The target is a bacterial YbjN domain-containing protein, or possibly a single domain of one, and the binder is a nanobody of 125 residues. The site spans a helical face of the target and the strands and loops beside it. Nothing here has been tested at the bench: the structures and all effects on binding are a model's predictions.

Target sequence: MITDFLHKCGDTDKEFVSENEWWVVSGSVKVQIFLTNMEENAELVVAANLFPYPEQNAEVNAYVLKLNGTLKLKGVSFGIRNQHLILSYIRPVQGLDPGELEWIIASIAVIADEYDDFLIEKFKL

Starting nanobody: DVQLVESGGGLVQPGGSLRLSCAASGRTFSDLSFGWFRQAPGKEREFVVAIFAGGYAIDAVSLEGRFTISRDNAKNTVYLQINSLRPEDTAVYYCASNEKLGIINIKRVDYYDYWGQGTLVTVSS

Predicted complex (target, then binder):
């Protein structure tokens, strides 16, 4: 399903890493898509790195935690992974349809694009 | 080809609300994705909100949820509800559409193949 969906996507660069991992790239936005395993209980993970974040900034952390607590991110959450500030969405694979996949990937991409430059500028990162 | 006709623009007071309509024809409405863009005097056209064929919607985070898109497949019409209007919302608002899956590029003007002529919204004190 995910591989077939990505083949149908138009104007984006794609990387088919394995049977359970893909990347979708457009300009500076890189979105990782992967499955946690190949079983029926697998979870879909969609994530994007915003910027390197090797030393945490208390003001940035407080700001993004407040954003996670709003309903504005539609289930997307800020986090820290591999010394990057990231956005991510996780859900069970079971019951996933192409419309939901489309929406999850687009949501990560739109929010990442909106907040990347904003956070850098607001907090002088 | 898809034809898009916007309506509902006009002069409103700050803090007011307005609903724009976009009537679509020429193709099966339920297969289309739609976006609303706006262009203020002297600025480039900017993304406001989009709705996928499956009914999921994405908005520009900077607009703080004041813009809500919806679709009525029975009437072949897409709506943009604008609340808490501010003088900076003054712009020509454009309806746009595409059949393609272009999930990362949904904010880009060149992602959309079909455009309306626009409807002017003026917010004055």
């Amino acid at each position: 399903m995910i591989t077939d969906f990505l083949h149908k996507c138009g104007d984006t660069d794609k990387e088919f890493v394995s049977e359970n991992e893909w990347w979708v790239v457009s300009g500076s936005v890189k979105v990782q898509i992967f499955l946690t395993n190949m079983e029926e209980n697998a979870e879909l993970v969609v994530a994007a790195n915003l910027f390197p974040y090797p030393e945490q900034n208390a003001e940035v952390n407080a700001y993004v935690l407040k954003l996670n607590g709003t309903l504005k991110l539609k289930g997307v959450s800020f986090g820290i992974r591999n010394q990057h500030l990231i956005l991510s969405y996780i859900r069970p694979v079971q019951g996933l349809d192409p419309g939901e996949l489309e929406w999850i990937i687009a949501s990560i991409a739109v929010i990442a694009d909106e907040y990347d430059d904003f956070l850098i500028e607001k907090f002088k990162l | 080809d898809v034809q898009l006709v916007e309506s509902g623009g006009g002069l409103v007071q700050p803090g007011g609300s307005l609903r724009l309509s976009c009537a679509a024809s020429g193709r099966t409405f339920s297969d289309l994705s739609f976006g609303w863009f706006r262009q203020a005097p002297g600025k480039e056209r900017e993304f406001v909100v989009a709705i996928f064929a499956g009914g999921y919607a994405i908005d520009a985070v900077s607009l703080e949820g004041r813009f809500t898109i919806s679709r009525d497949n029975a009437k072949n019409t897409v709506y943009l509800q604008i609340n808490s209007l501010r003088p900076e919302d003054t712009a020509v608002y454009y309806c746009a559409s595409n059949e393609k899956l272009g999930i990362i590029n949904i904010k880009r003007v060149d992602y959309y193949d079909y455009w309306g002529q626009g409807t002017l919204v003026t917010v004055s004190s």

Residues are numbered sequentially along each chain, not by an antibody scheme. At the outset, the binder's CDR2 lies along the target helix bearing Trp103, Ala106 and Val110, while CDR3 reaches across to the target's Phe5, Cys9, Val24 and Ser26. Each step makes one or two substitutions in the running best, which begins as the starting nanobody.

Q: What happens with Y56F, in CDR2?

A: It is predicted to weaken binding, so the starting design stays. Phenylalanine rests against the target's Gly99, Glu100 and Trp103 just as tyrosine does, although over in CDR3 the binder's Leu101 loses a backbone hydrogen bond to target Gly10. The missing hydroxyl may matter beside an acidic residue, but the local contacts do not explain the result.

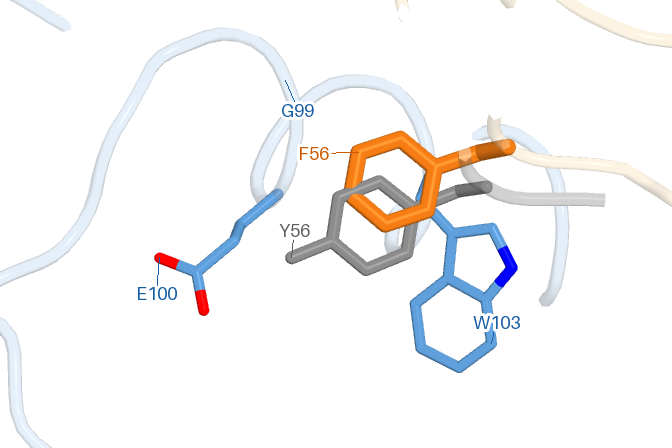
Y56F beside target Gly99, Glu100 and Trp103, with the old side chain in gray, the new one in orange and target residues in blue. Each close-up shows one of several predicted models, with close polar atoms joined by dashes; some don't hold up in repeat predictions, and the text doesn't count them.

Q: What about D59E in CDR2 together with I104R in CDR3?

A: The pair gives a predicted loss and is dropped. The binder's Ile104 sits against target Thr12, Val24, Ser26, Val29 and Ala109, whereas arginine only grazes Asp11 and Ser26. Position 59 gives up a marginal touch on target Val110. Putting a charge into a largely nonpolar patch is the likelier cost, though the two substitutions are not separated.

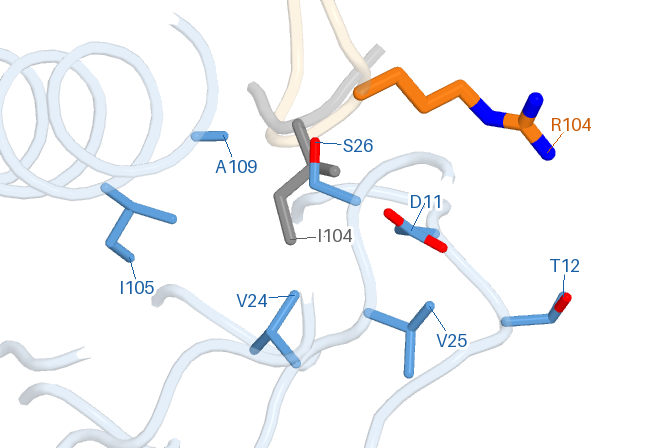
I104R with target Asp11, Thr12, Val24, Ser26 and Ala109.

Q: How does CDR3 take I103N and N105Y?

A: Binding is predicted to weaken, and neither is kept. The binder's Ile103 nestles among target Phe5, Cys9, Glu102 and Ile105; asparagine has only a backbone hydrogen bond to Glu102. Tyrosine at binder position 105 lies along the target strand from Val24 to Ser26 and bonds to the Val25 backbone, but gives up the hydrogen bonds to Asp11 and Ser26. The new contacts apparently fail to repay the lost ones.

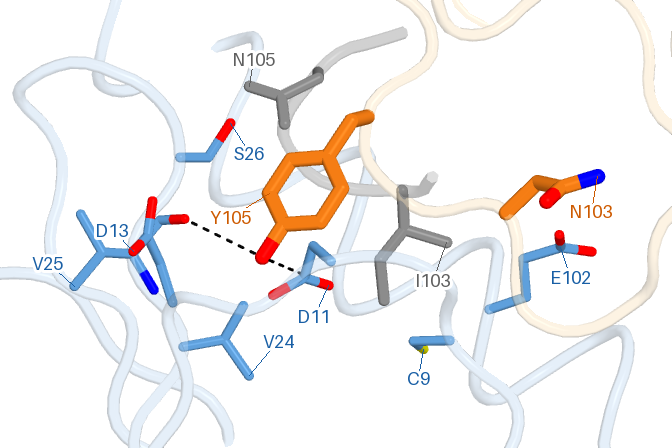
N105Y and I103N near target Cys9, Asp11, Val25, Ser26 and Glu102.

Q: And I104L on its own?

A: This is a predicted gain, and it becomes the running best. Leucine keeps target Thr12, Val24 and Ser26, and trades Val29 and Ala109 for Val25. The two side chains are equally large and similarly greasy, so shape is the probable reason: branching one carbon farther out may fit the strand better.

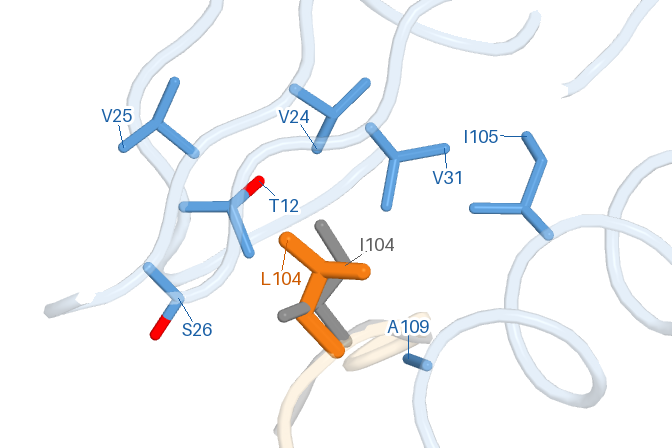
I104L among target Thr12, Val24, Val25, Ser26 and Ala109.

Q: What comes of combining I58L in CDR2 with L104Q?

A: Together they are predicted to weaken binding, so the I104L design stands. At binder position 58, leucine keeps target Ala106 and Val110 but exchanges Trp103 for Ser107. Gln104 leaves the target's Val24 and Val25 and makes hydrogen bonds involving Cys9, Ser26 and Gly27, while the binder's Asn105 loses its own to Asp11 and Ser26. Polar bonds may be a poor replacement for nonpolar packing here, though either substitution could be responsible.

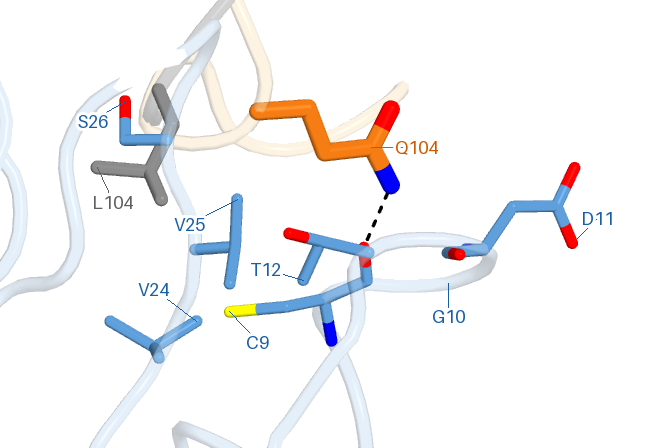
L104Q near target Cys9, Thr12, Val24, Val25 and Ser26.

Q: How do I58D and I103Y fare together?

A: They bring a large predicted loss and are discarded. The model cannot place this variant reliably, so there are no new contacts to read. The binder's Ile58 covers target Trp103, Ala106 and Val110, an awkward home for a charge, and tyrosine may be too big for the space by target Phe5 and Ile105. Either could upset the interface.

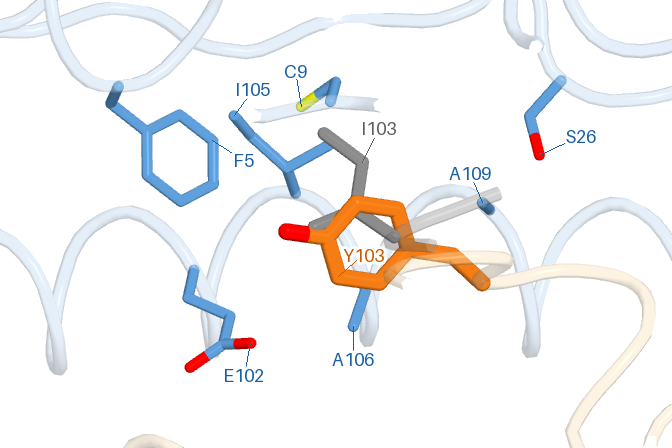
I103Y with target Phe5, Cys9, Glu102 and Ile105.

Q: What does I58F do alone?

A: It is predicted to weaken binding sharply, and the running best is unchanged. Again no trustworthy arrangement of the complex emerges. Phenylalanine is hydrophobic like the isoleucine it replaces, so the inference is that a rigid ring is too bulky against the target's Trp103, Ala106 and Val110.

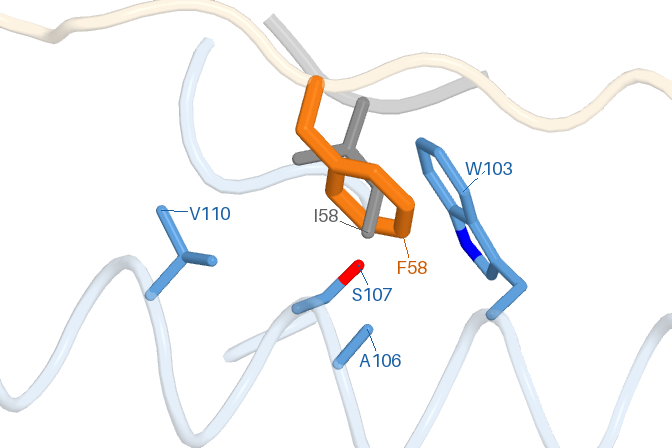
I58F against target Trp103, Ala106, Ser107 and Val110.

Q: What is the effect of Y56V?

A: The result is a predicted loss, so tyrosine stays. Valine still meets target Gly99 and Trp103 but no longer reaches Glu100. The binder's Ala57 also loses its backbone hydrogen bond to target Trp103, and its Val61 comes away from target Tyr115. With phenylalanine also falling short, the position seems to prefer both the reach and the hydroxyl of tyrosine.

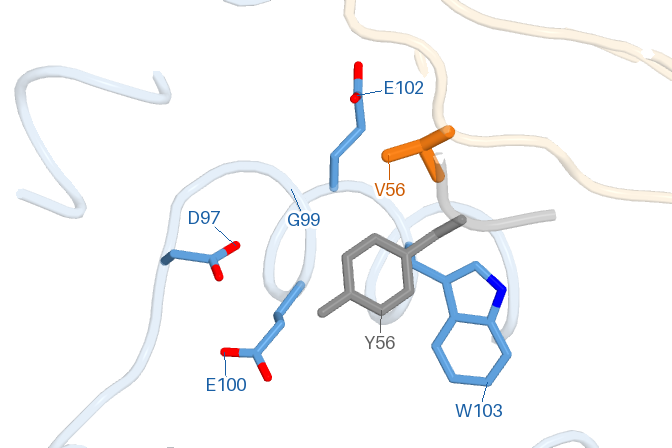
Y56V beside target Gly99, Glu100 and Trp103.

Q: What about G54S and I58V, both in CDR2?

A: The pair is predicted to strengthen binding and joins I104L in the running best. The binder's Gly54 has no stable contact, while serine brushes target Gly99 and Glu102. Val58 keeps target Val110 and picks up Ser107 in place of Trp103 and Ala106. A smaller branched side chain may let the loop settle on the helix, or serine may steady it; the credit cannot be divided.

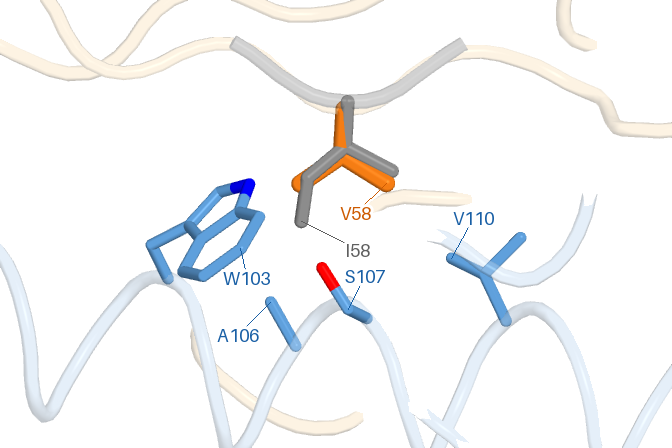
I58V with target Trp103, Ala106, Ser107 and Val110.

Q: How does F52R play out in CDR2?

A: A large predicted loss follows, and phenylalanine is retained. The binder's Phe52 lies on target Glu102 and Ala106. Arginine might look like a partner for that glutamate, yet the model finds no convincing way to dock the variant. The flat, nonpolar ring probably provides a fit that a flexible, charged chain cannot.

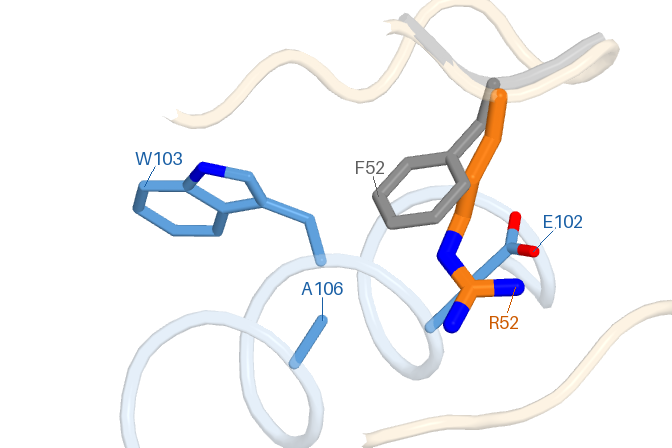
F52R, laid onto the earlier design's pose, with target Glu102, Trp103 and Ala106.

Q: What happens when CDR3 takes L101E and I106M?

A: Binding is predicted to weaken greatly, so both are set aside. The binder's Leu101 touches target Phe5, Lys8 and Cys9, and glutamate replaces all that with a salt bridge to Lys8. Methionine at binder position 106 loses isoleucine's contact with target Val110, and the binder's Leu104 slips off Val25, Ser26 and Val29. The salt bridge seems too little to offset such widespread loss of packing.

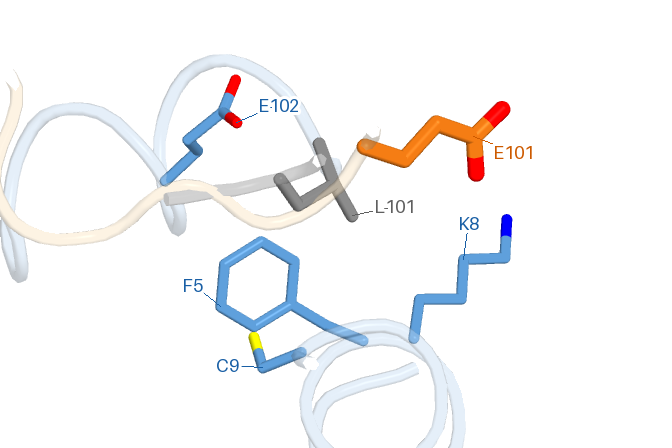
L101E near target Phe5, Lys8 and Cys9.

Q: And I103P with K107N, also in CDR3?

A: Here the outcome is a predicted gain, and both substitutions are carried forward. The binder's Pro103 holds on to target Phe5, Glu102 and Ile105, adding Ala106 while leaving Cys9 and Val24. Its Asn107 stays on target Val110 and swaps lysine's salt bridges with Asp113 and Glu114 for a hydrogen bond to Asp113.

In CDR2, Ser54 now hydrogen bonds to target Glu102, and Tyr56 to target Asp97. Proline may stiffen CDR3 in a useful shape while staying nonpolar, but neither substitution is tested alone.

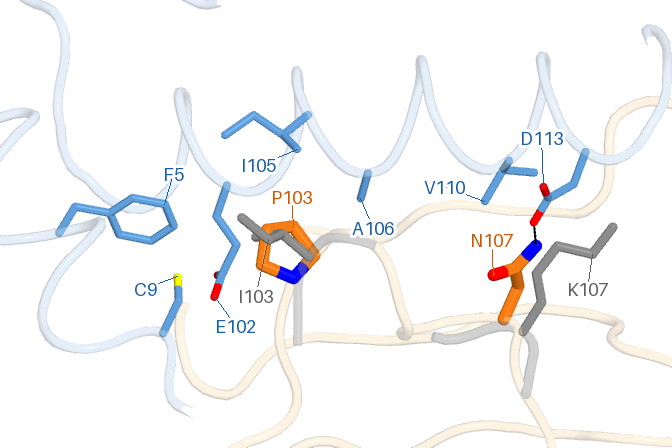
I103P and K107N with target Phe5, Glu102, Ile105, Ala106, Val110 and Asp113.

Q: What does T28G do in CDR1?

A: Predicted binding is essentially unchanged, and the running best remains. Neither threonine nor glycine makes lasting contact with the target. Elsewhere the binder's Tyr111 shifts from target Asp11 to Ser26, and its Ser54 loses the bond to target Glu102, which suggests that this bond is not essential.

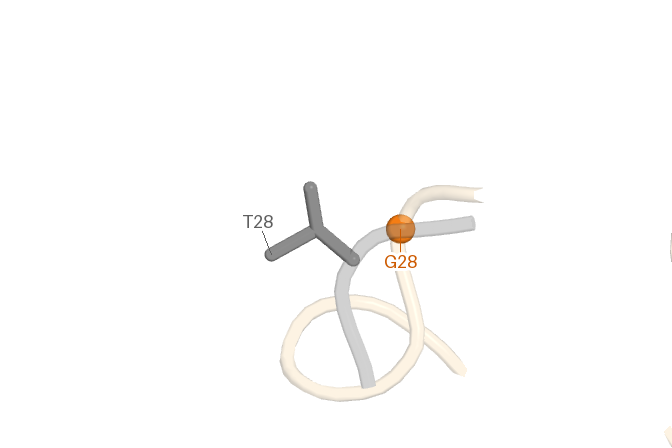
T28G, with no target residue near enough to be drawn.

Q: How about G102N and N105L in CDR3?

A: Predicted binding stays about level, so they are not adopted. The binder's Leu105 rests on target Ser26 but cannot make asparagine's hydrogen bonds to Asp11 and Ser26. The new Asn102 bonds to target Gly10, Asp11 and Ser26, where glycine bonded only to Asp11, and the binder's Lys100 gains a salt bridge to Asp11. The polar role appears to move along the loop.

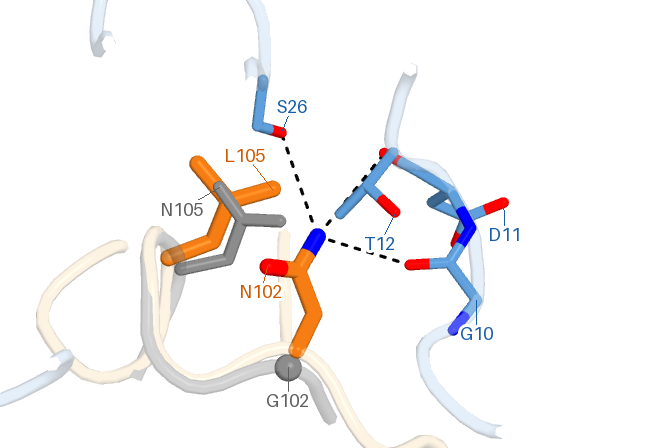
G102N and N105L near target Gly10, Asp11, Thr12 and Ser26.

Q: What comes of L104W?

A: It is predicted to weaken binding, and leucine stays. Tryptophan keeps target Thr12, Val24 and Ser26, but leaves Val25, Val31 and Ile105 for Leu6, Cys9 and Lys14. The binder's Ser54, Tyr56 and Gly102 all lose hydrogen bonds. The large ring probably cannot fit where leucine sits and nudges the nanobody out of position.

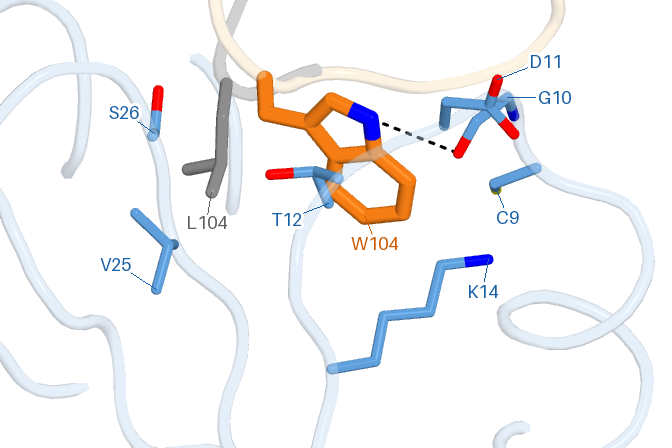
L104W with target Cys9, Thr12, Lys14, Val25 and Ser26.

The best design overall carries G54S, I58V, I103P, I104L and K107N. It is predicted to bind far more strongly than the starting nanobody, and its interface is modelled with confidence.

Final nanobody: DVQLVESGGGLVQPGGSLRLSCAASGRTFSDLSFGWFRQAPGKEREFVVAIFASGYAVDAVSLEGRFTISRDNAKNTVYLQINSLRPEDTAVYYCASNEKLGPLNINRVDYYDYWGQGTLVTVSS

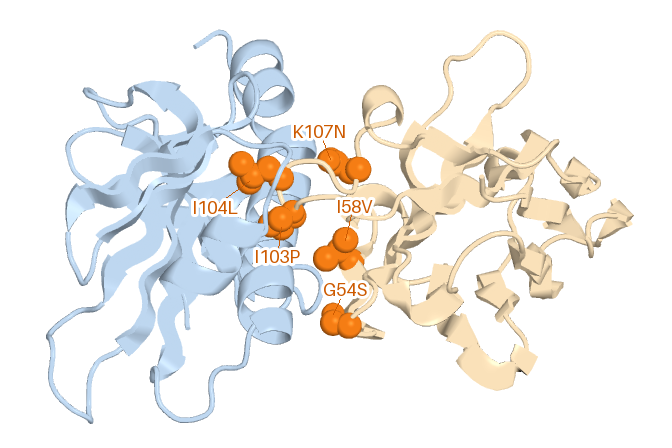
The whole final complex, with the target in pale blue, the binder in pale orange and the side chains that differ from the start as orange spheres.

Along the target helix, the predictions favor a binder with phenylalanine at 52 over target Glu102 and Ala106, tyrosine at 56 by target Trp103 and Asp97, and a compact, branched side chain at 58, with valine accompanied by Ser54. In CDR3, they favor leucine at 104 against the target's Val24 strand and a modest nonpolar residue at 103 by target Phe5 and Ile105, with proline accompanied by Asn107. Hydrogen bonding to target Asp11 and Ser26 looks worth keeping, whether from binder position 105 or 102.

They argue against large rings at binder positions 58 and 104, against replacing Tyr56 with phenylalanine or valine, and against arginine at 52. Charged or polar residues at 58, 101, 103 and 104 also fare poorly, though each appears only in a paired substitution. Above all, the predictions favor snug nonpolar packing, even at the price of a salt bridge.